# Fitting a helical minibinder to a copper chaperone

How does a helix grip a surface where greasy side chains lie among charged ones and exposed backbone? Burying the greasy parts pays, but every polar group stripped of water needs a new partner. That was the problem posed by the strands and loops of the copper chaperone PCu(A)C, from an unclassified member of Candidatus Rokubacteria.

The target: MTSAILRHKWMLVALAVFAAGSLPWPQLAWAPTAVEYIFDPVGLATGQTARVAVHNSTGEDALVVIAIKDAITGAILLKTEATIVGPGKGTTVDLPAVQLPAVQLPAVQRTEIIAILNVSSFSGAAINFRKLPFAISLQVVDDETGKTTAVGHCCGASIEPGPH

The starting binder, 67 residues long: MNAKEVLDMLGAFINDARNGKKIDKDKAREAVKIARKYLEDNKDSDDLFADFFIYYDIYVLEGFIAQ

Here is the predicted structure of the unmutated complex.
Amino acid sequence: MTSAILRHKWMLVALAVFAAGSLPWPQLAWAPTAVEYIFDPVGLATGQTARVAVHNSTGEDALVVIAIKDAITGAILLKTEATIVGPGKGTTVDLPAVQLPAVQLPAVQRTEIIAILNVSSFSGAAINFRKLPFAISLQVVDDETGKTTAVGHCCGASIEPGPH
Amino acid sequence: MNAKEVLDMLGAFINDARNGKKIDKDKAREAVKIARKYLEDNKDSDDLFADFFIYYDIYVLEGFIAQ
Repeated sequence: MTSAILRHKWMLVALAVFAAGSLPWPQLAWAPTAVEYIFDPVGLATGQTARVAVHNSTGEDALVVIAIKDAITGAILLKTEATIVGPGKGTTVDLPAVQLPAVQLPAVQRTEIIAILNVSSFSGAAINFRKLPFAISLQVVDDETGKTTAVGHCCGASIEPGPH
Repeated sequence: MNAKEVLDMLGAFINDARNGKKIDKDKAREAVKIARKYLEDNKDSDDLFADFFIYYDIYVLEGFIAQ
């Protein structure tokens, strides 16, 4: 939290010149806010694909970044570039188990995974979007049938203000 | 260059543009290229918030460049 804190303190000093000094820092520094969703672990085995889905219900464009990690080692298994998801639209990201070194072992071998989803809208309304959430899911699907075999529950969301 | 330095670099252009100050678009385009290279060079990093805000800043700055 180094560069964001330093820059926000600098901006707060500038805003204090204009105001009575009663305005809180987040309201004075109109910075983007990321919401991070971390899903519960699920097992991913041979013949399966992990699918992360997000639907943007905010009414405006949203920036979405998705990562999937090995829940045990913390290794990044998949990390997307940013995607712009329009209002009322969605996106999915797939991680086929065949792409993982651990799943190339015998069929009983599985990898415990977590999905992490970072989202924000591009207006300052991202701070105030608690009525227009993202609909999100982590599923494990059978490659042959397309049936969902497991669901990773999303257990928590955190909010991180940006550096600007 | 580390993530903080990339964010500070992008933020300087963005803050100037937001304050109505004319930005040097050629230097801003170079900053975007440096930031994209940082993301490529650090694709295995687990600092997901840094990645997110670098992408966010790239998108915003590209918008100002296009104006």

Every structure and binding outcome here came from computational prediction, not measurement. Each mutant was made from the best binder so far, the working design, and compared with it.

## 1. Positions 43, 44, 48 and 52

We began with glutamate in place of Lys43, Asp44 and Leu48, and leucine in place of Phe52, a mutant predicted to underperform the working design by far. It had no reliable binding pose. On the binder's third helix, Leu48 had touched target Ala67, Lys79 and Ile116, while Phe52 had covered a patch including Leu63, Val65 and Asn118. Adding charge and removing a ring there may both have hurt.

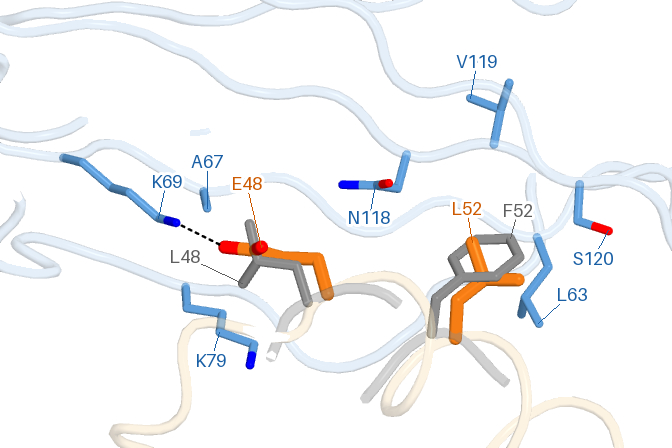
Leucine at 52 and glutamate at 48 near target Leu63, Ala67 and Asn118, with old side chains gray, new ones orange and target residues blue. Throughout, dashed lines are the polar contacts of just the one model drawn; some don't hold up in repeat predictions, and the text doesn't count them.

## 2. Positions 52 and 53

Tryptophan in place of Phe52 and leucine in place of Phe53 were evaluated together, and the prediction was strongly unfavorable. The binder shifted. Trp52 hydrogen-bonded to the backbone of target Leu63, but Leu53 kept only Pro163 from a broad footprint that had included Pro32, Ala34 and Glu160. Either mutation could have been responsible.

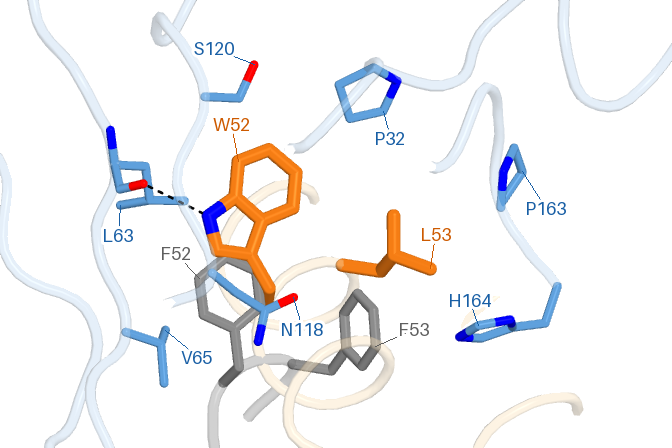
Tryptophan at 52 and leucine at 53 near target Pro32, Leu63 and Pro163.

## 3. Positions 8, 48, 53 and 59

The mutant with glutamine in place of Asp8, alanine for Leu48, serine for Phe53 and valine for Tyr59 was likely to bind far less avidly. No dependable pose emerged. Asp8 had lacked a steady partner, but the others, including Tyr59 against target Ile84 and Phe122, had supplied nonpolar surface that smaller residues probably could not replace.

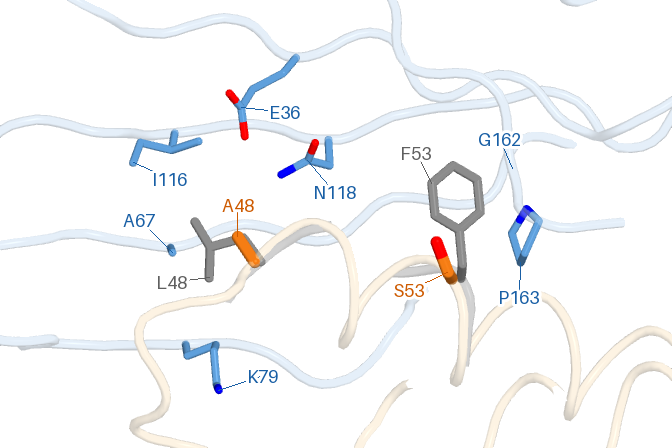
Serine at 53 and alanine at 48, overlaid on the earlier pose near target Ala67, Ile116 and Pro163.

## 4. Positions 15 and 53

Computationally, serine in place of Asn15 with leucine in place of Phe53 bound much less favorably. Asn15 had only grazed target His164. Leu53 retained just Glu160, the pose moved, and the binder's backbone bonds to target Lys79 from Asn42 and Lys43 disappeared. Both Leu53 mutants had now shifted, suggesting that the flat ring helped seat the helix.

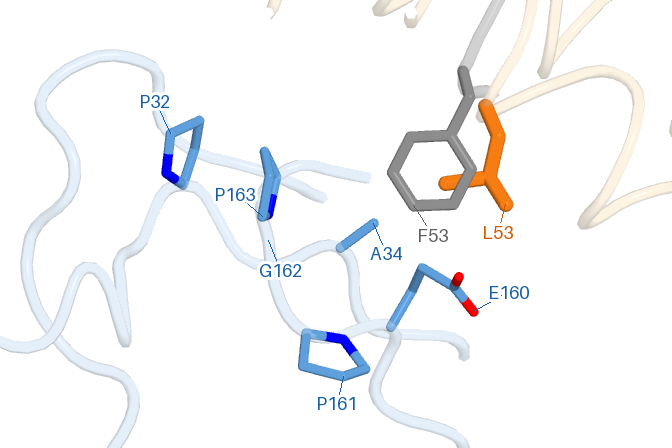
Leucine at 53 near target Pro32, Glu160 and Pro163.

## 5. Positions 55 and 59

With tryptophan in place of both Tyr55 and Tyr59, the binder ranked higher in predicted binding and became the working design. Trp55 kept the tyrosine's partners, target Glu81 and Ala82. Trp59 kept Ile84 and Phe122 and added Asp61 and Leu63, while binder Tyr56 gained a bond to the Phe122 backbone. Broader rings plausibly covered more surface, though neither was tested alone.

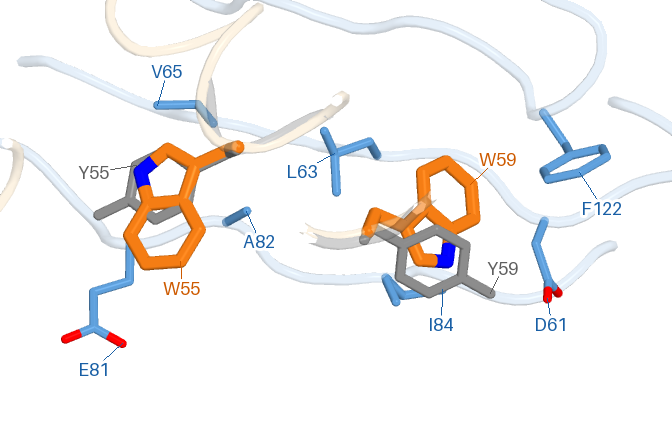
Tryptophans at 55 and 59 near target Glu81, Ile84 and Phe122, with the old binder overlaid on the new pose.

## 6. Position 57

Next came glycine in place of Asp57, and the predicted outcome was a gain of affinity, so it was carried forward. The aspartate's hydrogen bond to target His164 vanished, and glycine merely brushed Trp30. Yet on the binder's first helix, Leu7 now lay against that target tryptophan and Arg18 bonded to its backbone. Removing the carboxylate apparently let the Trp30 loop settle closer, outweighing the lost bond.

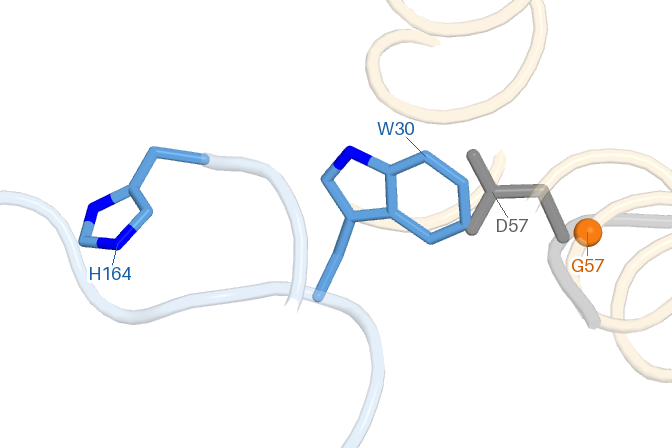
Glycine at 57 near target Trp30 and His164.

## 7. Positions 15, 44, 49 and 52

The binder carrying glutamine in place of Asn15, isoleucine for Asp44, methionine for Phe49 and leucine for Phe52 was predicted to fall far behind the working design. Gln15 reached target Trp30 and Ile44 stayed peripheral. Met49 lost target Glu160, Leu52 lost Ala34, and binder Phe53 left Gly162 and Pro163. Giving up neighboring rings may have loosened the helix.

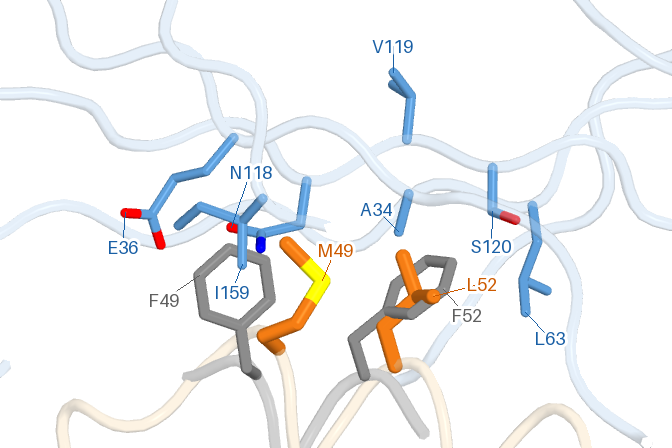
Leucine at 52 and methionine at 49 near target Ala34, Glu36 and Asn118.

## 8. Position 52

Histidine in place of Phe52 was assessed alone, and the computed verdict was neutral, so it was set aside. The imidazole kept the phenyl ring's partners and added hydrogen bonds to target Asn118 and Ser120. Those bonds may only have repaid the cost of taking a polar ring out of water.

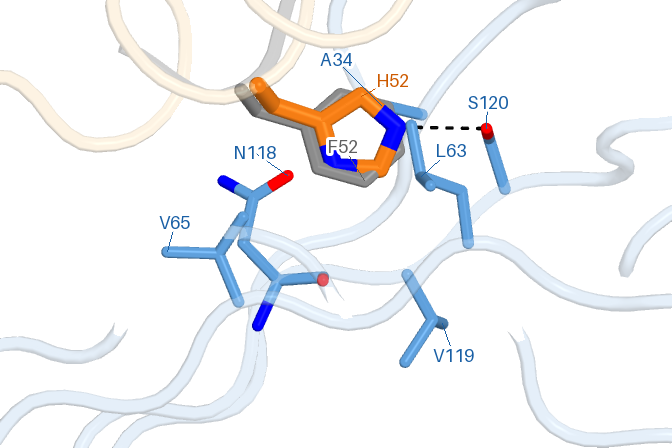
Histidine at 52 near target Val65, Asn118 and Ser120.

## 9. Positions 10, 48, 49 and 51

A mutant with lysine in place of Leu10, histidine for Leu48, alanine for Phe49 and asparagine for Asp51 was expected to bind far more weakly. Its pose was uncertain. Leu10 had been marginal, but the other mutations disturbed packing on target Ile116, Ala34 and Glu36 and ruled out Asp51's salt bridge to target Lys79. Their separate costs remained unknown.

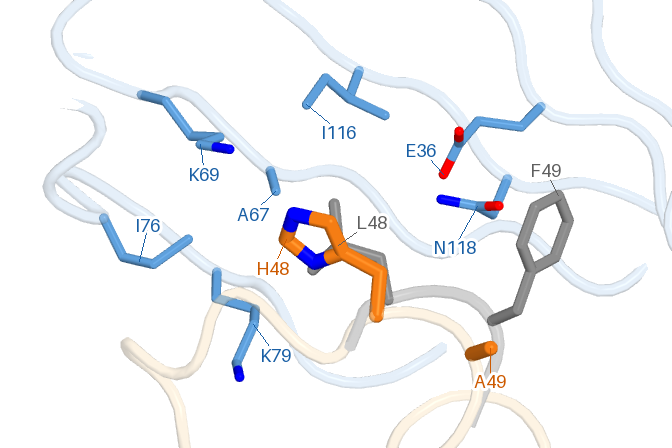
Histidine at 48 and alanine at 49, overlaid on the earlier pose near target Glu36, Ala67 and Ile116.

## 10. Positions 44 and 51

In the calculations, glycine in place of Asp44 with glutamine in place of Asp51 compared very unfavorably. Position 44 still only skimmed the target. Gln51 hydrogen-bonded to target Lys79, but a neutral amide cannot form a salt bridge. That lost pairing was a plausible cause, although glycine might also have loosened the binder's loop.

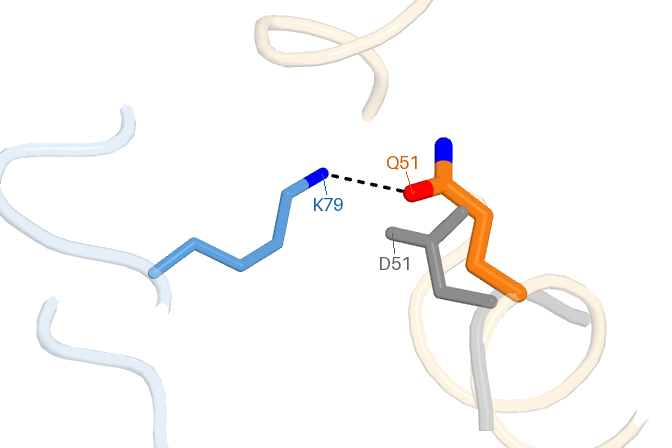
Glutamine at 51 beside target Lys79, with the old binder overlaid on the new pose.

## 11. Position 49

With tyrosine in place of Phe49, the binder likely ranked alongside the working design, which stayed unchanged. The ring kept target Glu160 and exchanged Ala34 and Glu36 for Trp25. The site seemed to tolerate a hydroxyl without rewarding it.

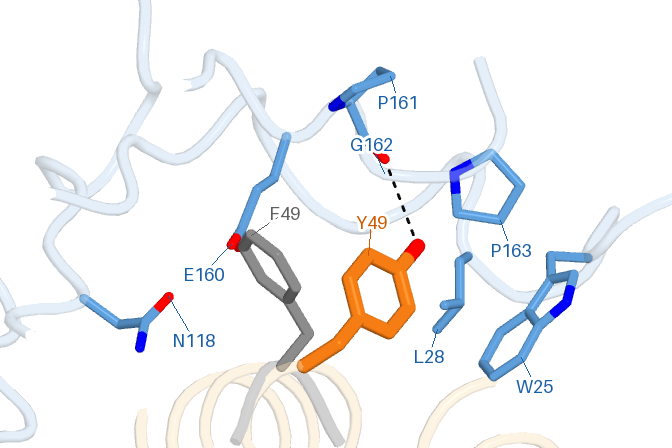
Tyrosine at 49 near target Trp25 and Glu160.

## 12. Position 44

For glutamate in place of Asp44, the prediction was essentially no change in affinity. Both acids made only glancing contact with target Ile76 and Lys79, so the extra methylene had little to work with. The aspartate stayed.

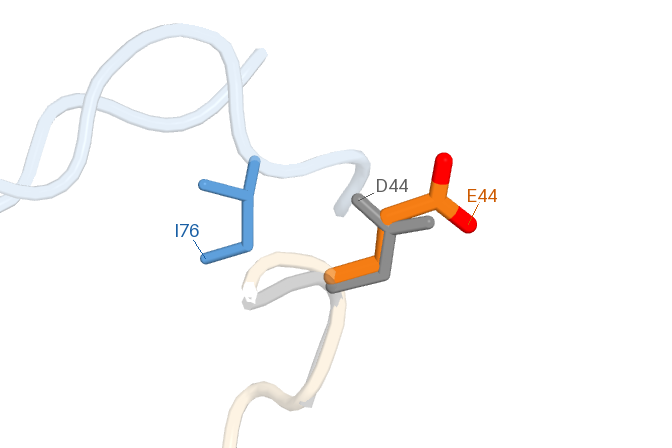
Glutamate at 44 near target Ile76.

## 13. Positions 46, 51, 56 and 60

The binder with glutamate in place of Asp46, glutamine for Asp51, leucine for Tyr56 and isoleucine for Val60 was predicted to trail the working design badly. Glu46 stayed peripheral, and Gln51 scarcely reached target Lys79. Leu56 lost target Trp30, Ala31 and Phe122, while Ile60 moved from Phe122 to Trp30 and Pro32. The missing salt bridge and ring were both reasonable suspects.

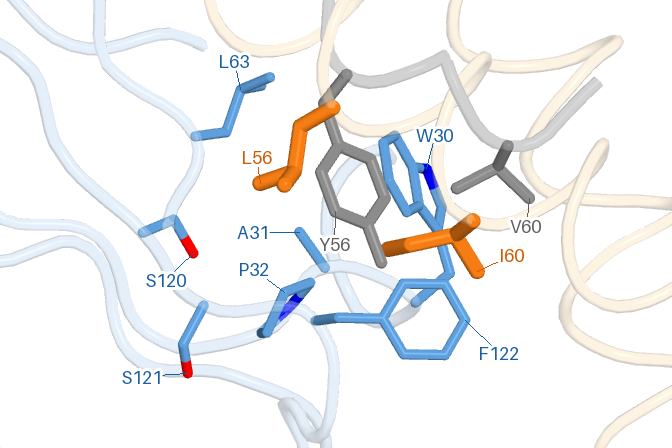
Leucine at 56 and isoleucine at 60 near target Trp30, Pro32 and Phe122.

## 14. Positions 14, 15, 52 and 59

Valine in place of Ile14, lysine for Asn15, histidine for Phe52 and tyrosine for Trp59 were evaluated together, and the prediction was favorable. This became the working design. Val14 kept its contact with target Trp30, and Lys15 joined it while bonding to the backbone of target His164. His52 again bonded to target Asn118 and Ser120, and the restored Tyr59 to the Ala82 backbone.

Histidine alone had been neutral, so the gain presumably needed the other mutations, though none could be singled out.

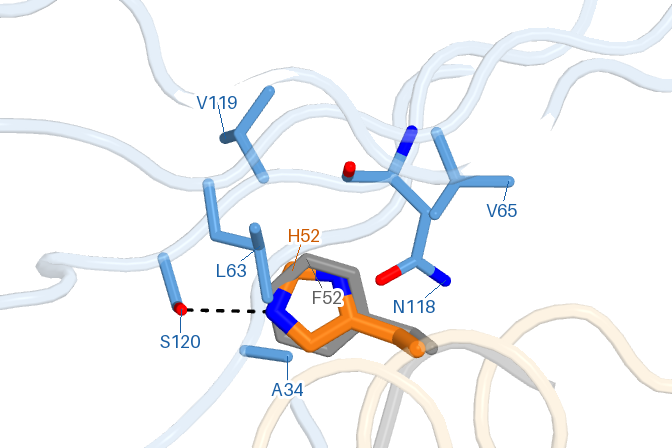
Histidine at 52 among target Leu63, Asn118 and Ser120.

## 15. Position 42

The mutant with methionine in place of Asn42 was likely to bind about as well as the working design and was not kept. This residue, on the second helix, bonded to target Lys79 through its backbone, which methionine supplied equally well.

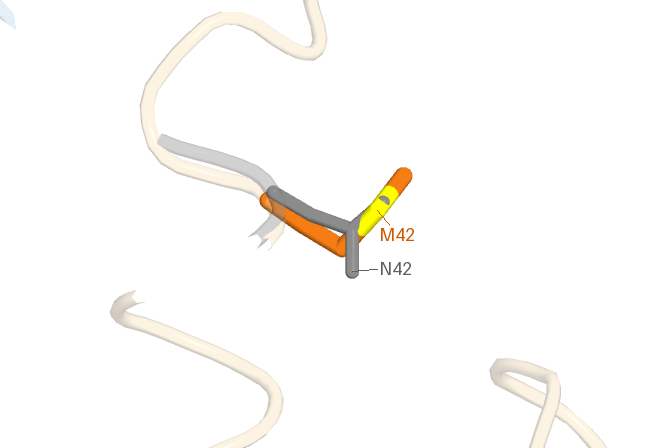
Methionine at 42, with no target residue close enough to be drawn.

## 16. Positions 10 and 42

Computationally, methionine in place of Leu10 with isoleucine in place of Asn42 bound comparably, leaving the working design as it was. Met10, like leucine, only brushed target Trp30, and Ile42 preserved the backbone bond to target Lys79. Neither side chain seemed to contribute much.

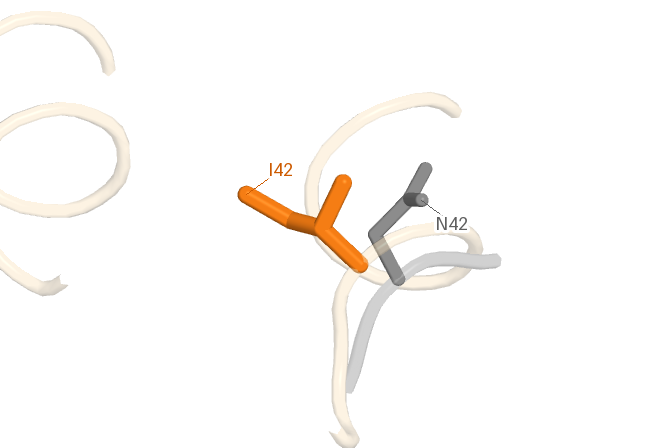
Isoleucine at 42, with no target residue near enough to appear.

## What this target wants

The best design was mutant 14, predicted to bind far better than the start, with a confidently modelled interface. It carried Val14, Lys15, His52, Trp55 and Gly57.

Its sequence: MNAKEVLDMLGAFVKDARNGKKIDKDKAREAVKIARKYLEDNKDSDDLFADHFIWYGIYVLEGFIAQ

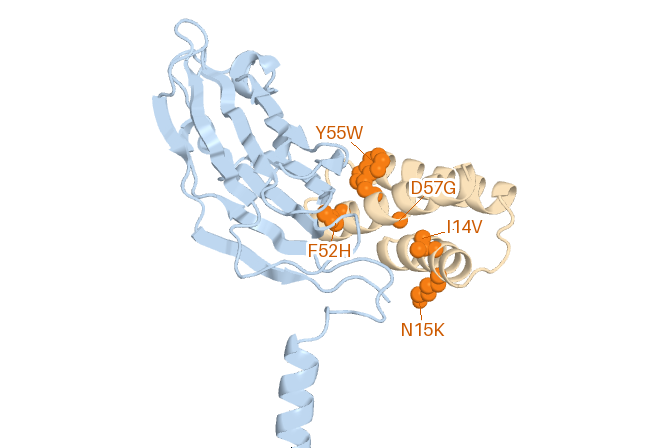
The final complex, with the target pale blue, the binder pale orange and side chains differing from the start as orange spheres.

The predictions favored a row of rings along the binder's third helix: phenylalanine or tyrosine at 49, phenylalanine or histidine at 52 over target Val65 and Asn118, and phenylalanine at 53 against the Glu160 to Pro163 stretch. Trp55, Tyr56 and Tyr59 extended that row across target Ala82, Leu63 and Phe122.

They also favored nonpolar Leu48 against target Ile116, and Asp51 paired with target Lys79. Glycine at 57 appeared to help the first helix engage target Trp30, which binder Leu7, Val14, Lys15 and Arg18 finally surrounded. Position 42 worked through its backbone and tolerated varied side chains, while 44 accepted either acid.

The changes to avoid were aspartate at 57 and, judging only from combined mutations, neutralizing Asp51, shrinking Leu48 or making it polar, and trading the central rings for aliphatic or small side chains.